Biochemist: This site on an HxlR family transcriptional regulator from Pseudomonadota mixes greasy helical side chains with arginines and an exposed loop. How does a small binder cover the nonpolar surface while accommodating the charges?

The target is: MDNNEEEASASQPAPTAAAARRPIMRLLEQLGRKGTLRILWELRDGVPQSFRALRTSTEDMSPSVLNDRLKELRAAGIVELSGAGYVLTEAGGELVKRLTPLNQWANRWFE

The starting minibinder is: SMIAKINEILLDQLIGLYAIYVMLRDNIDKMSKKKAKKILSFIKEGVGEVKKEMDKMGENVSEDVQDVVNVLEKNLSQ

The predicted pose of the binder on its target:
């Protein structure tokens, strides 16, 4: 099946698993995790928020899920934690800027 | 280049459609079937328009565009 190989080493390119590791595919996996888009939405205005503040604004998300998503977003370089709280990085701000018009459109449809 | 710009535009469109799909998936229990079908139809029509452009581009379609459309189509077929 489609197993990754241990490298074929000296030879030329091992197939396959490389596509799954490309940055765009990792971004899609991240965006597809439950709660990720909601967190990005809550951070969209650039105001740092503590974990407690995010808990309040995402009350339908359990603390463990919220924590896991924040760790993943920090590892991906989309969110950072400062003394003032969680905030989008420059890369995270650019990502949200590209997504915001579609999210606003989708919110109107979900009313 | 022109080809690079077109690929970037298609990729942005597909990522947006994917985000709408994720929001649909995660909120489907909170909406009527009629509204969910409208949103799904919008997503499918958007994918169809992207695929028409991919067909025109032939070998110039980037791997990123091809991979994202494949992921989205896989999700839509479920």
């Amino acid at each position: 099946m489609d197993n990754n190989e241990e490298e074929a080493s000296a030879s030329q390119p091992a197939p396959t698993a490389a596509a799954a590791r490309r940055p765009i595919m990792r971004l899609l996996e991240q965006l597809g995790r439950k709660g990720t888009l909601r967190i990005l939405w809550e951070l969209r205005d650039g105001v740092p928020q503590s974990f407690r503040a995010l808990r309040t604004s995402t009350e339908d998300m359990s603390p463990s899920v919220l924590n896991d998503r924040l760790k993943e977003l920090r590892a991906a370089g989309i969110v950072e934690l400062s003394g003032a709280g969680y905030v989008l990085t420059e890369a995270g701000g650019e990502l949200v800027k590209r997504l915001t018009p579609l999210n606003q459109w989708a919110n109107r449809w979900f009313e | 280049s022109m080809i690079a710009k077109i690929n970037e535009i298609l990729l942005d469109q597909l990522i947006g459609l994917y985000a709408i799909y994720v929001m649909l998936r995660d909120n489907i229990d909170k909406m009527s079937k009629k509204k969910a079908k409208k949103i799904l139809s919008f997503i499918k029509e958007g994918v169809g328009e992207v695929k028409k452009e991919m067909d025109k581009m032939g070998e110039n379609v980037s791997e990123d565009v091809q991979d994202v459309v494949n992921v989205l189509e896989k999700n839509l077929s479920q």

Structural biologist: Its three helices have to meet both demands. The structures and effects on binding are presumably reasonable guesses from structure prediction, and none is measured.

Biochemist: Take the binder's first helix, with asparagine in place of Asp12, valine in place of Ala19 and glutamine in place of Met23.

Structural biologist: That design underperforms the start in silico. Asn12 gives up the salt bridge to target Arg98, and Gln23 only grazes target Asn103, where methionine packed. Val19 gains contact with target Leu37, but the individual effects can't be separated.

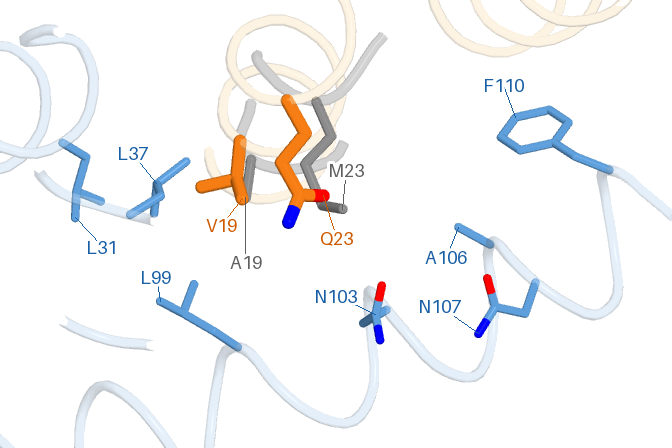
Glutamine in place of Met23 and valine in place of Ala19 near target Leu37 and Asn103, with old side chains gray, new ones orange and target residues blue. Here and below, any dashes link polar atoms that lie close in one sampled model; only those that persist from model to model count as bonds in the text.

Biochemist: What about isoleucine in place of Lys38, in the second helix?

Structural biologist: Predicted binding is about the same. Either side chain rests against target Trp109, so the charge seems dispensable. The start remains the working design.

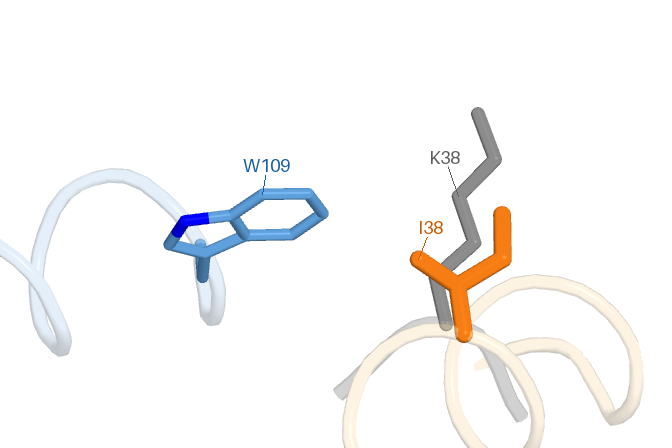
Isoleucine in place of Lys38, with target Trp109.

Biochemist: And leucine in place of Asp67, in the third helix?

Structural biologist: It is predicted to strengthen binding and enters the working design. The aspartate's salt bridge to target Arg22 goes, while contact with target Met25 stays. Leucine probably suits that nonpolar neighbor better, and the binder's Glu63 and Asp64 can still pair with the arginine.

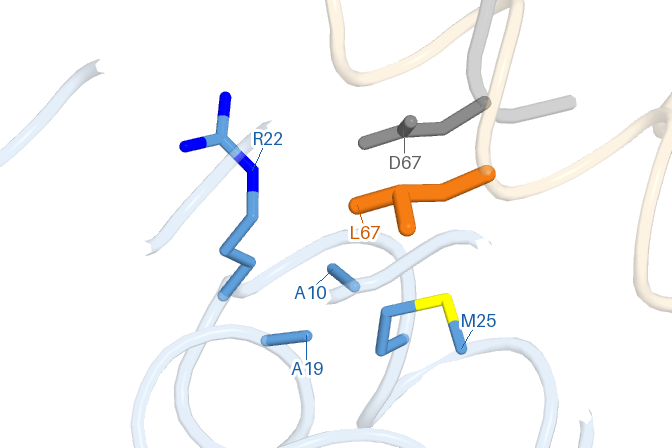
Leucine in place of Asp67, with target Arg22 and Met25.

Biochemist: Serine in place of Tyr18, in the first helix?

Structural biologist: This underperforms badly in silico. The tyrosine lies against target Leu28 and Gly32 and hydrogen-bonds to the backbone of Leu28. With serine, no reliable binding arrangement emerges. It keeps a hydroxyl, but presumably lacks the reach and surface to do either job.

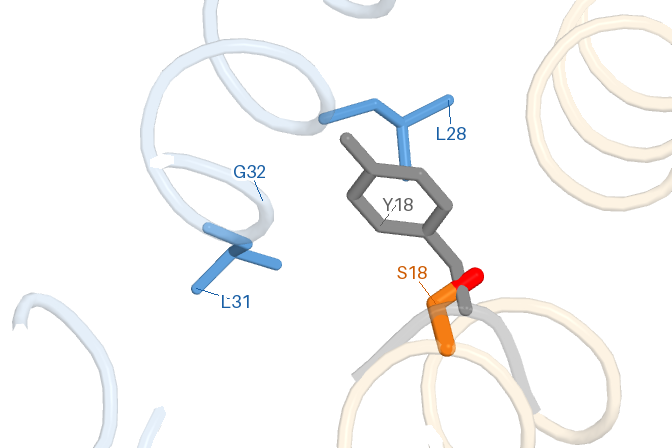
Serine in place of Tyr18, with target Leu28, Leu31 and Gly32.

Biochemist: How does valine in place of Glu63 fare?

Structural biologist: It comes out about level in silico, so glutamate stays. Valine still touches target Arg22 without the salt bridge, and binder Phe42 loses contact with target Trp105. This charge pair appears to add little.

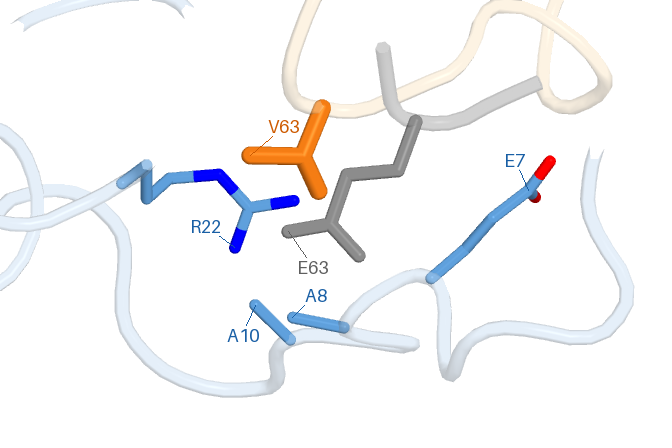
Valine in place of Glu63, with target Ala10 and Arg22.

Biochemist: Isoleucine in place of Val71, also in the third helix?

Structural biologist: The prediction is weaker binding. Both residues pack against target Met25 and Leu28, so the contacts don't explain it. The extra carbon may crowd an already filled space.

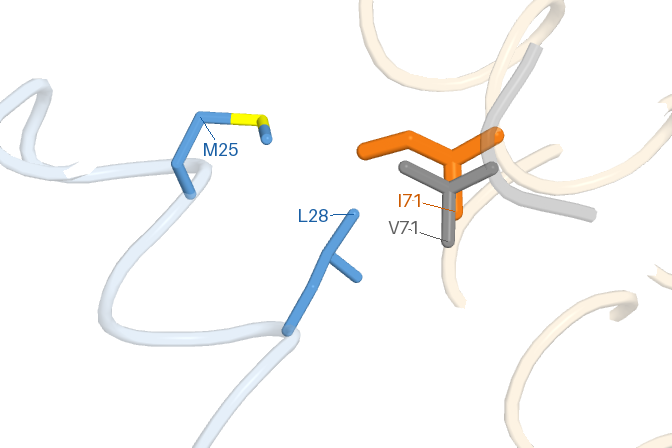
Isoleucine in place of Val71, with target Met25 and Leu28.

Biochemist: Suppose we put leucine in place of both Ile15 and Ile20.

Structural biologist: The pair outperforms the working design in silico and is carried forward. Leu15 keeps the contact with target Ile24, position 20 shifts from target Leu102 to Trp105, and binder Ala19 now packs against target Leu99. Leucine branches farther from the backbone and favors helices more than isoleucine does, which may help seat the first helix. Neither mutation can take sole credit.

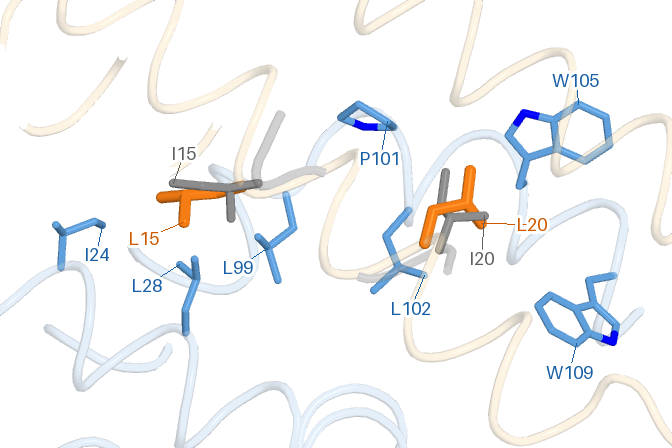
Leucine in place of Ile15 and Ile20, with target Ile24, Leu99, Leu102 and Trp105.

Biochemist: Now serine in place of Leu17, proline in place of Leu20 and arginine in place of Glu63.

Structural biologist: Together they are predicted to weaken binding severely, and the binder's placement becomes uncertain. The leucines had covered target Pro101 and Trp105, and the glutamate paired with target Arg22. Serine removes nonpolar surface, proline disrupts helices, and arginine brings like charges together, so any of them could contribute.

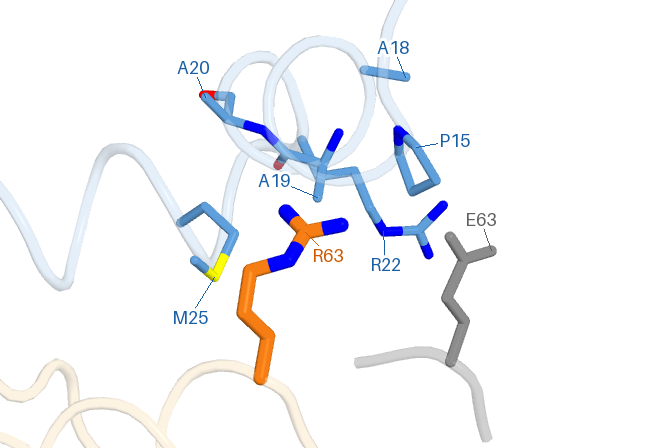
Arginine in place of Glu63, laid onto the earlier design's pose, with target Arg22 and Met25.

Biochemist: Tyrosine in place of Ala19, with leucine in place of Arg25?

Structural biologist: In silico this underperforms by a wide margin, with no dependable docked structure. The alanine sits among target Leu37, Leu99 and Leu102, where a ring may not fit. Leucine also cannot replace the arginine side chain's hydrogen bond to the backbone of target Gly32.

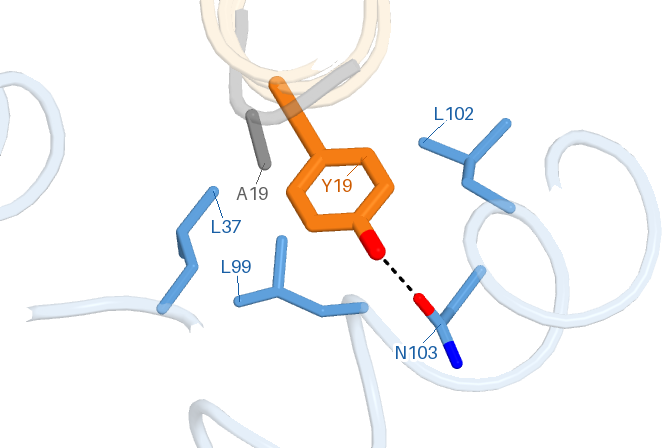
Tyrosine in place of Ala19, with target Leu37, Leu99 and Leu102.

Biochemist: What happens with glutamate in place of Lys5, proline in place of Asp12 and isoleucine in place of Leu20?

Structural biologist: Binding is predicted to weaken. Position 5 has no lasting target contact either way, and Ile20 touches target Leu102 as well as Trp105. However, target Arg98 loses its salt bridges to both Asp12 and Glu8 of the binder, and binder Ala19 slips off target Leu99. Proline may be distorting the first helix.

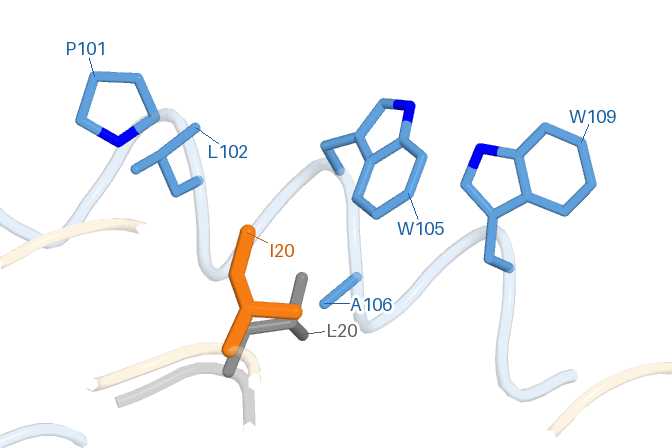
Isoleucine in place of Leu20, with target Leu102 and Trp105.

Biochemist: Consider isoleucine in place of Gly16, glutamate in place of Lys33 and threonine in place of Ile39.

Structural biologist: This combination outperforms in silico and becomes the working design. Glycine hardly reached the target, whereas Ile16 packs against its Pro101 and Leu102. Position 33 stays off the interface, and Thr39 gives up contacts with target Trp105 and Trp109. Binder Lys35 also leaves Trp109, and binder Ala19 leaves target Leu99. Filling the gap at position 16 plausibly outweighs those losses, though that mutation isn't tested alone.

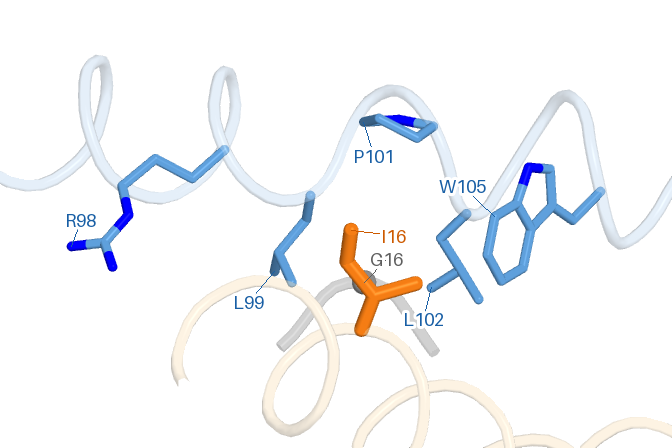
Isoleucine in place of Gly16, with target Leu99, Pro101 and Leu102.

Biochemist: Then isoleucine in place of Ala19, valine in place of Lys35 and tyrosine in place of Gln66?

Structural biologist: Much weaker binding is predicted. Ile19 reaches target Leu31 and Leu99 in addition to Leu37, while positions 35 and 66 have no steady target contact before or after. Added contacts need not mean a better fit: isoleucine might wedge the surfaces apart, or the other mutations might disturb the binder's fold.

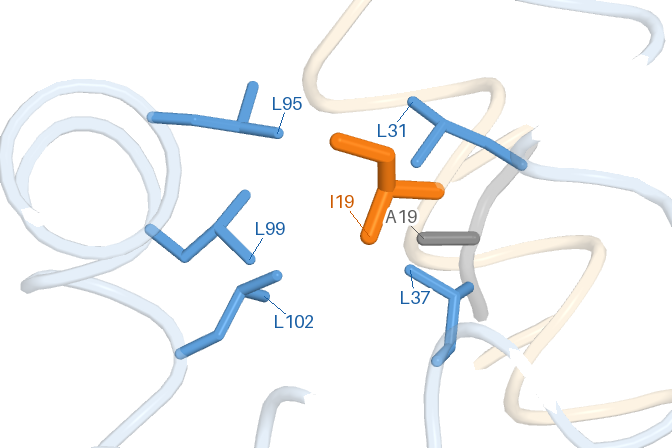
Isoleucine in place of Ala19, with target Leu31, Leu37 and Leu99.

Biochemist: Lysine in place of Leu11, in the first helix?

Structural biologist: It underperforms in silico. Lysine still lies against target Ile24, and binder Asp12 gains packing with target Arg98, so lost contact isn't the explanation. A charged group may be a poor neighbor for that isoleucine.

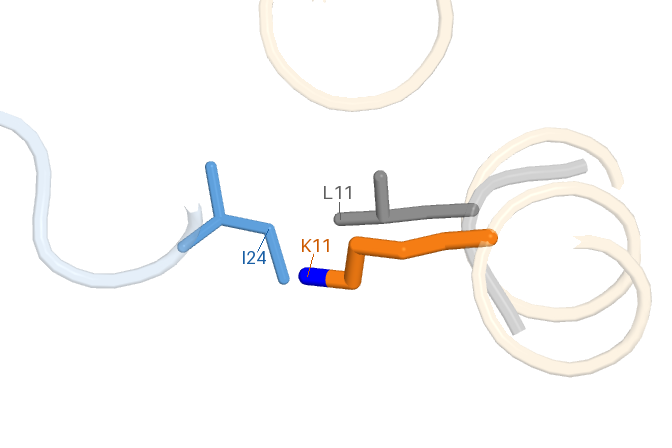
Lysine in place of Leu11, with target Ile24.

Biochemist: And methionine in place of Lys38?

Structural biologist: Predicted binding is essentially unchanged, and lysine stays. Methionine reaches target Trp109, which the lysine no longer steadily touches. As with isoleucine here, a nonpolar contact brings no evident benefit.

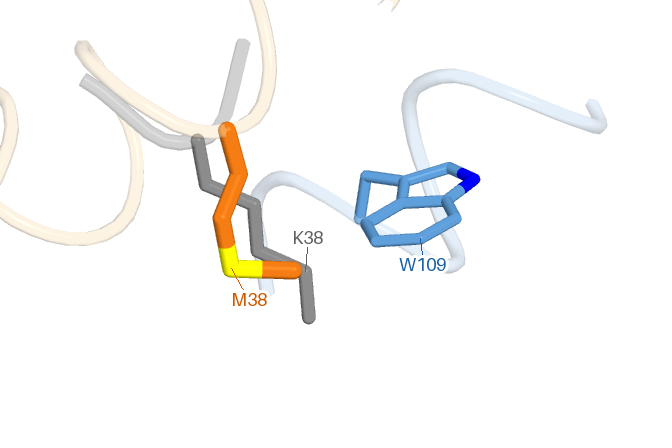
Methionine in place of Lys38, with target Trp109.

Biochemist: What does phenylalanine in place of Leu11 do?

Structural biologist: It is predicted to weaken binding sharply. The ring still meets target Ile24, but binder Ile16 loses target Leu102, while binder Met23 and Asn27 pick up target Ala106 and Phe110. That suggests the bulkier residue shifts the whole helix.

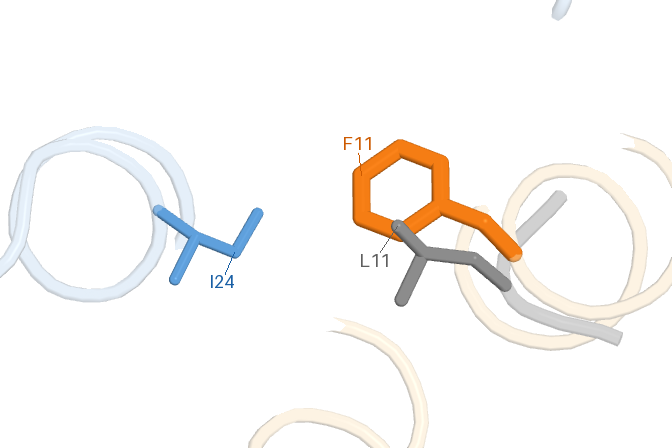
Phenylalanine in place of Leu11, with target Ile24.

Biochemist: And phenylalanine in place of Leu11 together with glutamine in place of Phe42 and valine in place of Asn70?

Structural biologist: That underperforms the working design in silico, though less severely than phenylalanine alone. Phe11 keeps target Ile24, Gln42 loses target Trp105, and position 70 stays clear of the target. Binder Leu67 also loses contact with the target's Ala19. None of this explains the milder penalty.

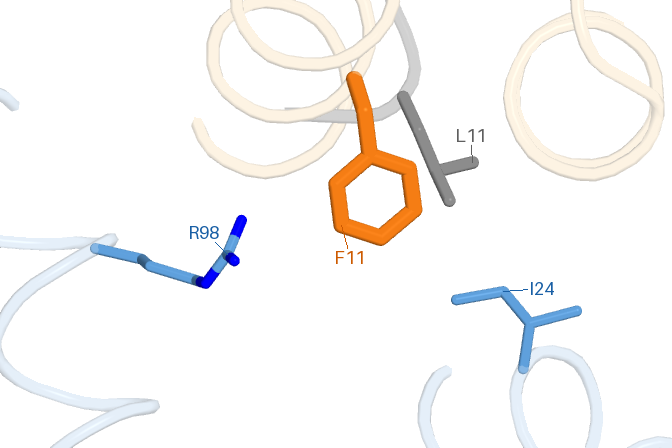
Phenylalanine in place of Leu11, with target Ile24 and Arg98.

Biochemist: How about tyrosine in place of Ile16, isoleucine in place of Ala19 and threonine in place of Asn70?

Structural biologist: The predicted weakening of binding is large. Tyr16 keeps target Leu102 but loses Pro101, Ile19 trades target Leu37 for Leu99, and position 70 again makes no steady contact. Binder Lys30 loses its salt bridge to target Asp60. Enlarging two residues on one helix face may displace it.

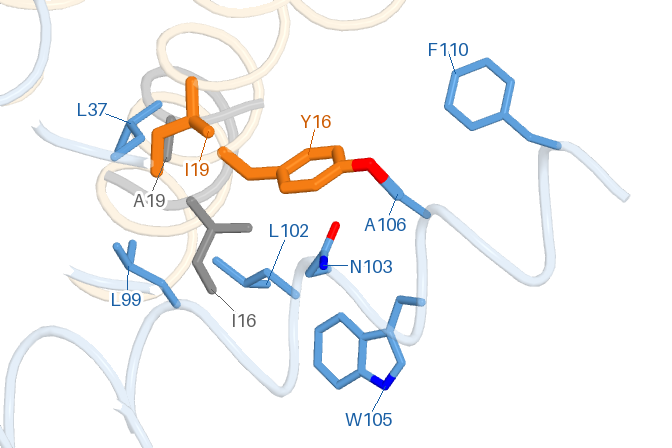
Tyrosine in place of Ile16 and isoleucine in place of Ala19, with target Leu37, Leu99 and Leu102.

Biochemist: Which design is best overall?

Structural biologist: The one carrying Leu15, Ile16, Leu20, Glu33, Thr39 and Leu67. It far outperforms the start in silico, and its interface is predicted with confidence.

Its sequence is: SMIAKINEILLDQLLILYALYVMLRDNIDKMSEKKAKKTLSFIKEGVGEVKKEMDKMGENVSEDVQLVVNVLEKNLSQ

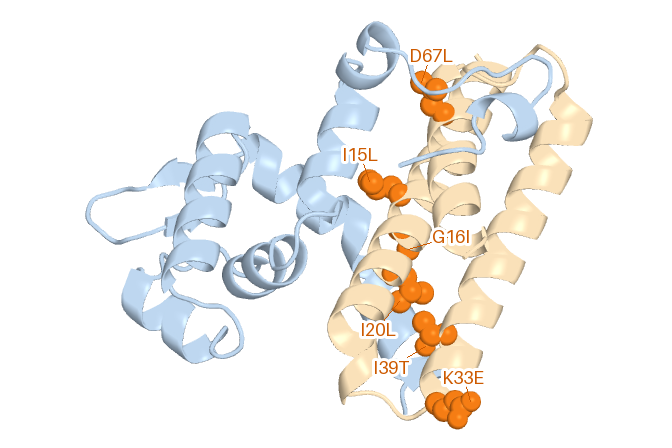
The final complex, with the target pale blue, the binder pale orange and side chains that differ from the start as orange spheres.

Biochemist: So what does this target want from a binder?

Structural biologist: The predictions favor closely fitted aliphatic side chains along the first helix: Leu11 on target Ile24, Leu15 on target Leu99, Ile16 on target Pro101 and Leu102, and Leu20 on that same Leu102. Binder Tyr18 looks central, combining packing with a hydrogen bond to the target's Leu28 backbone. Nearby, binder Ala19 and Val22 meet target Leu37. From the third helix, Leu67, Val68 and Val71 cover the target's Ile24, Met25 and Leu28, while the second helix places Phe42 on target Trp105.

The favored design also keeps polar links, none tested alone: binder Asp12 to target Arg98, Arg25 to the target's Gly32 backbone, Lys30 to target Asp60, and Asp64 to target Arg22. Binder position 38 is tolerant, and position 63 accepts valine.

The predictions argue against lysine or phenylalanine at binder position 11, serine at 18 and isoleucine at 71. Every design that enlarges binder Ala19 or puts proline in the first helix also fares worse, though always alongside other mutations, so a small residue at 19 and an unbroken helix are the safer choices.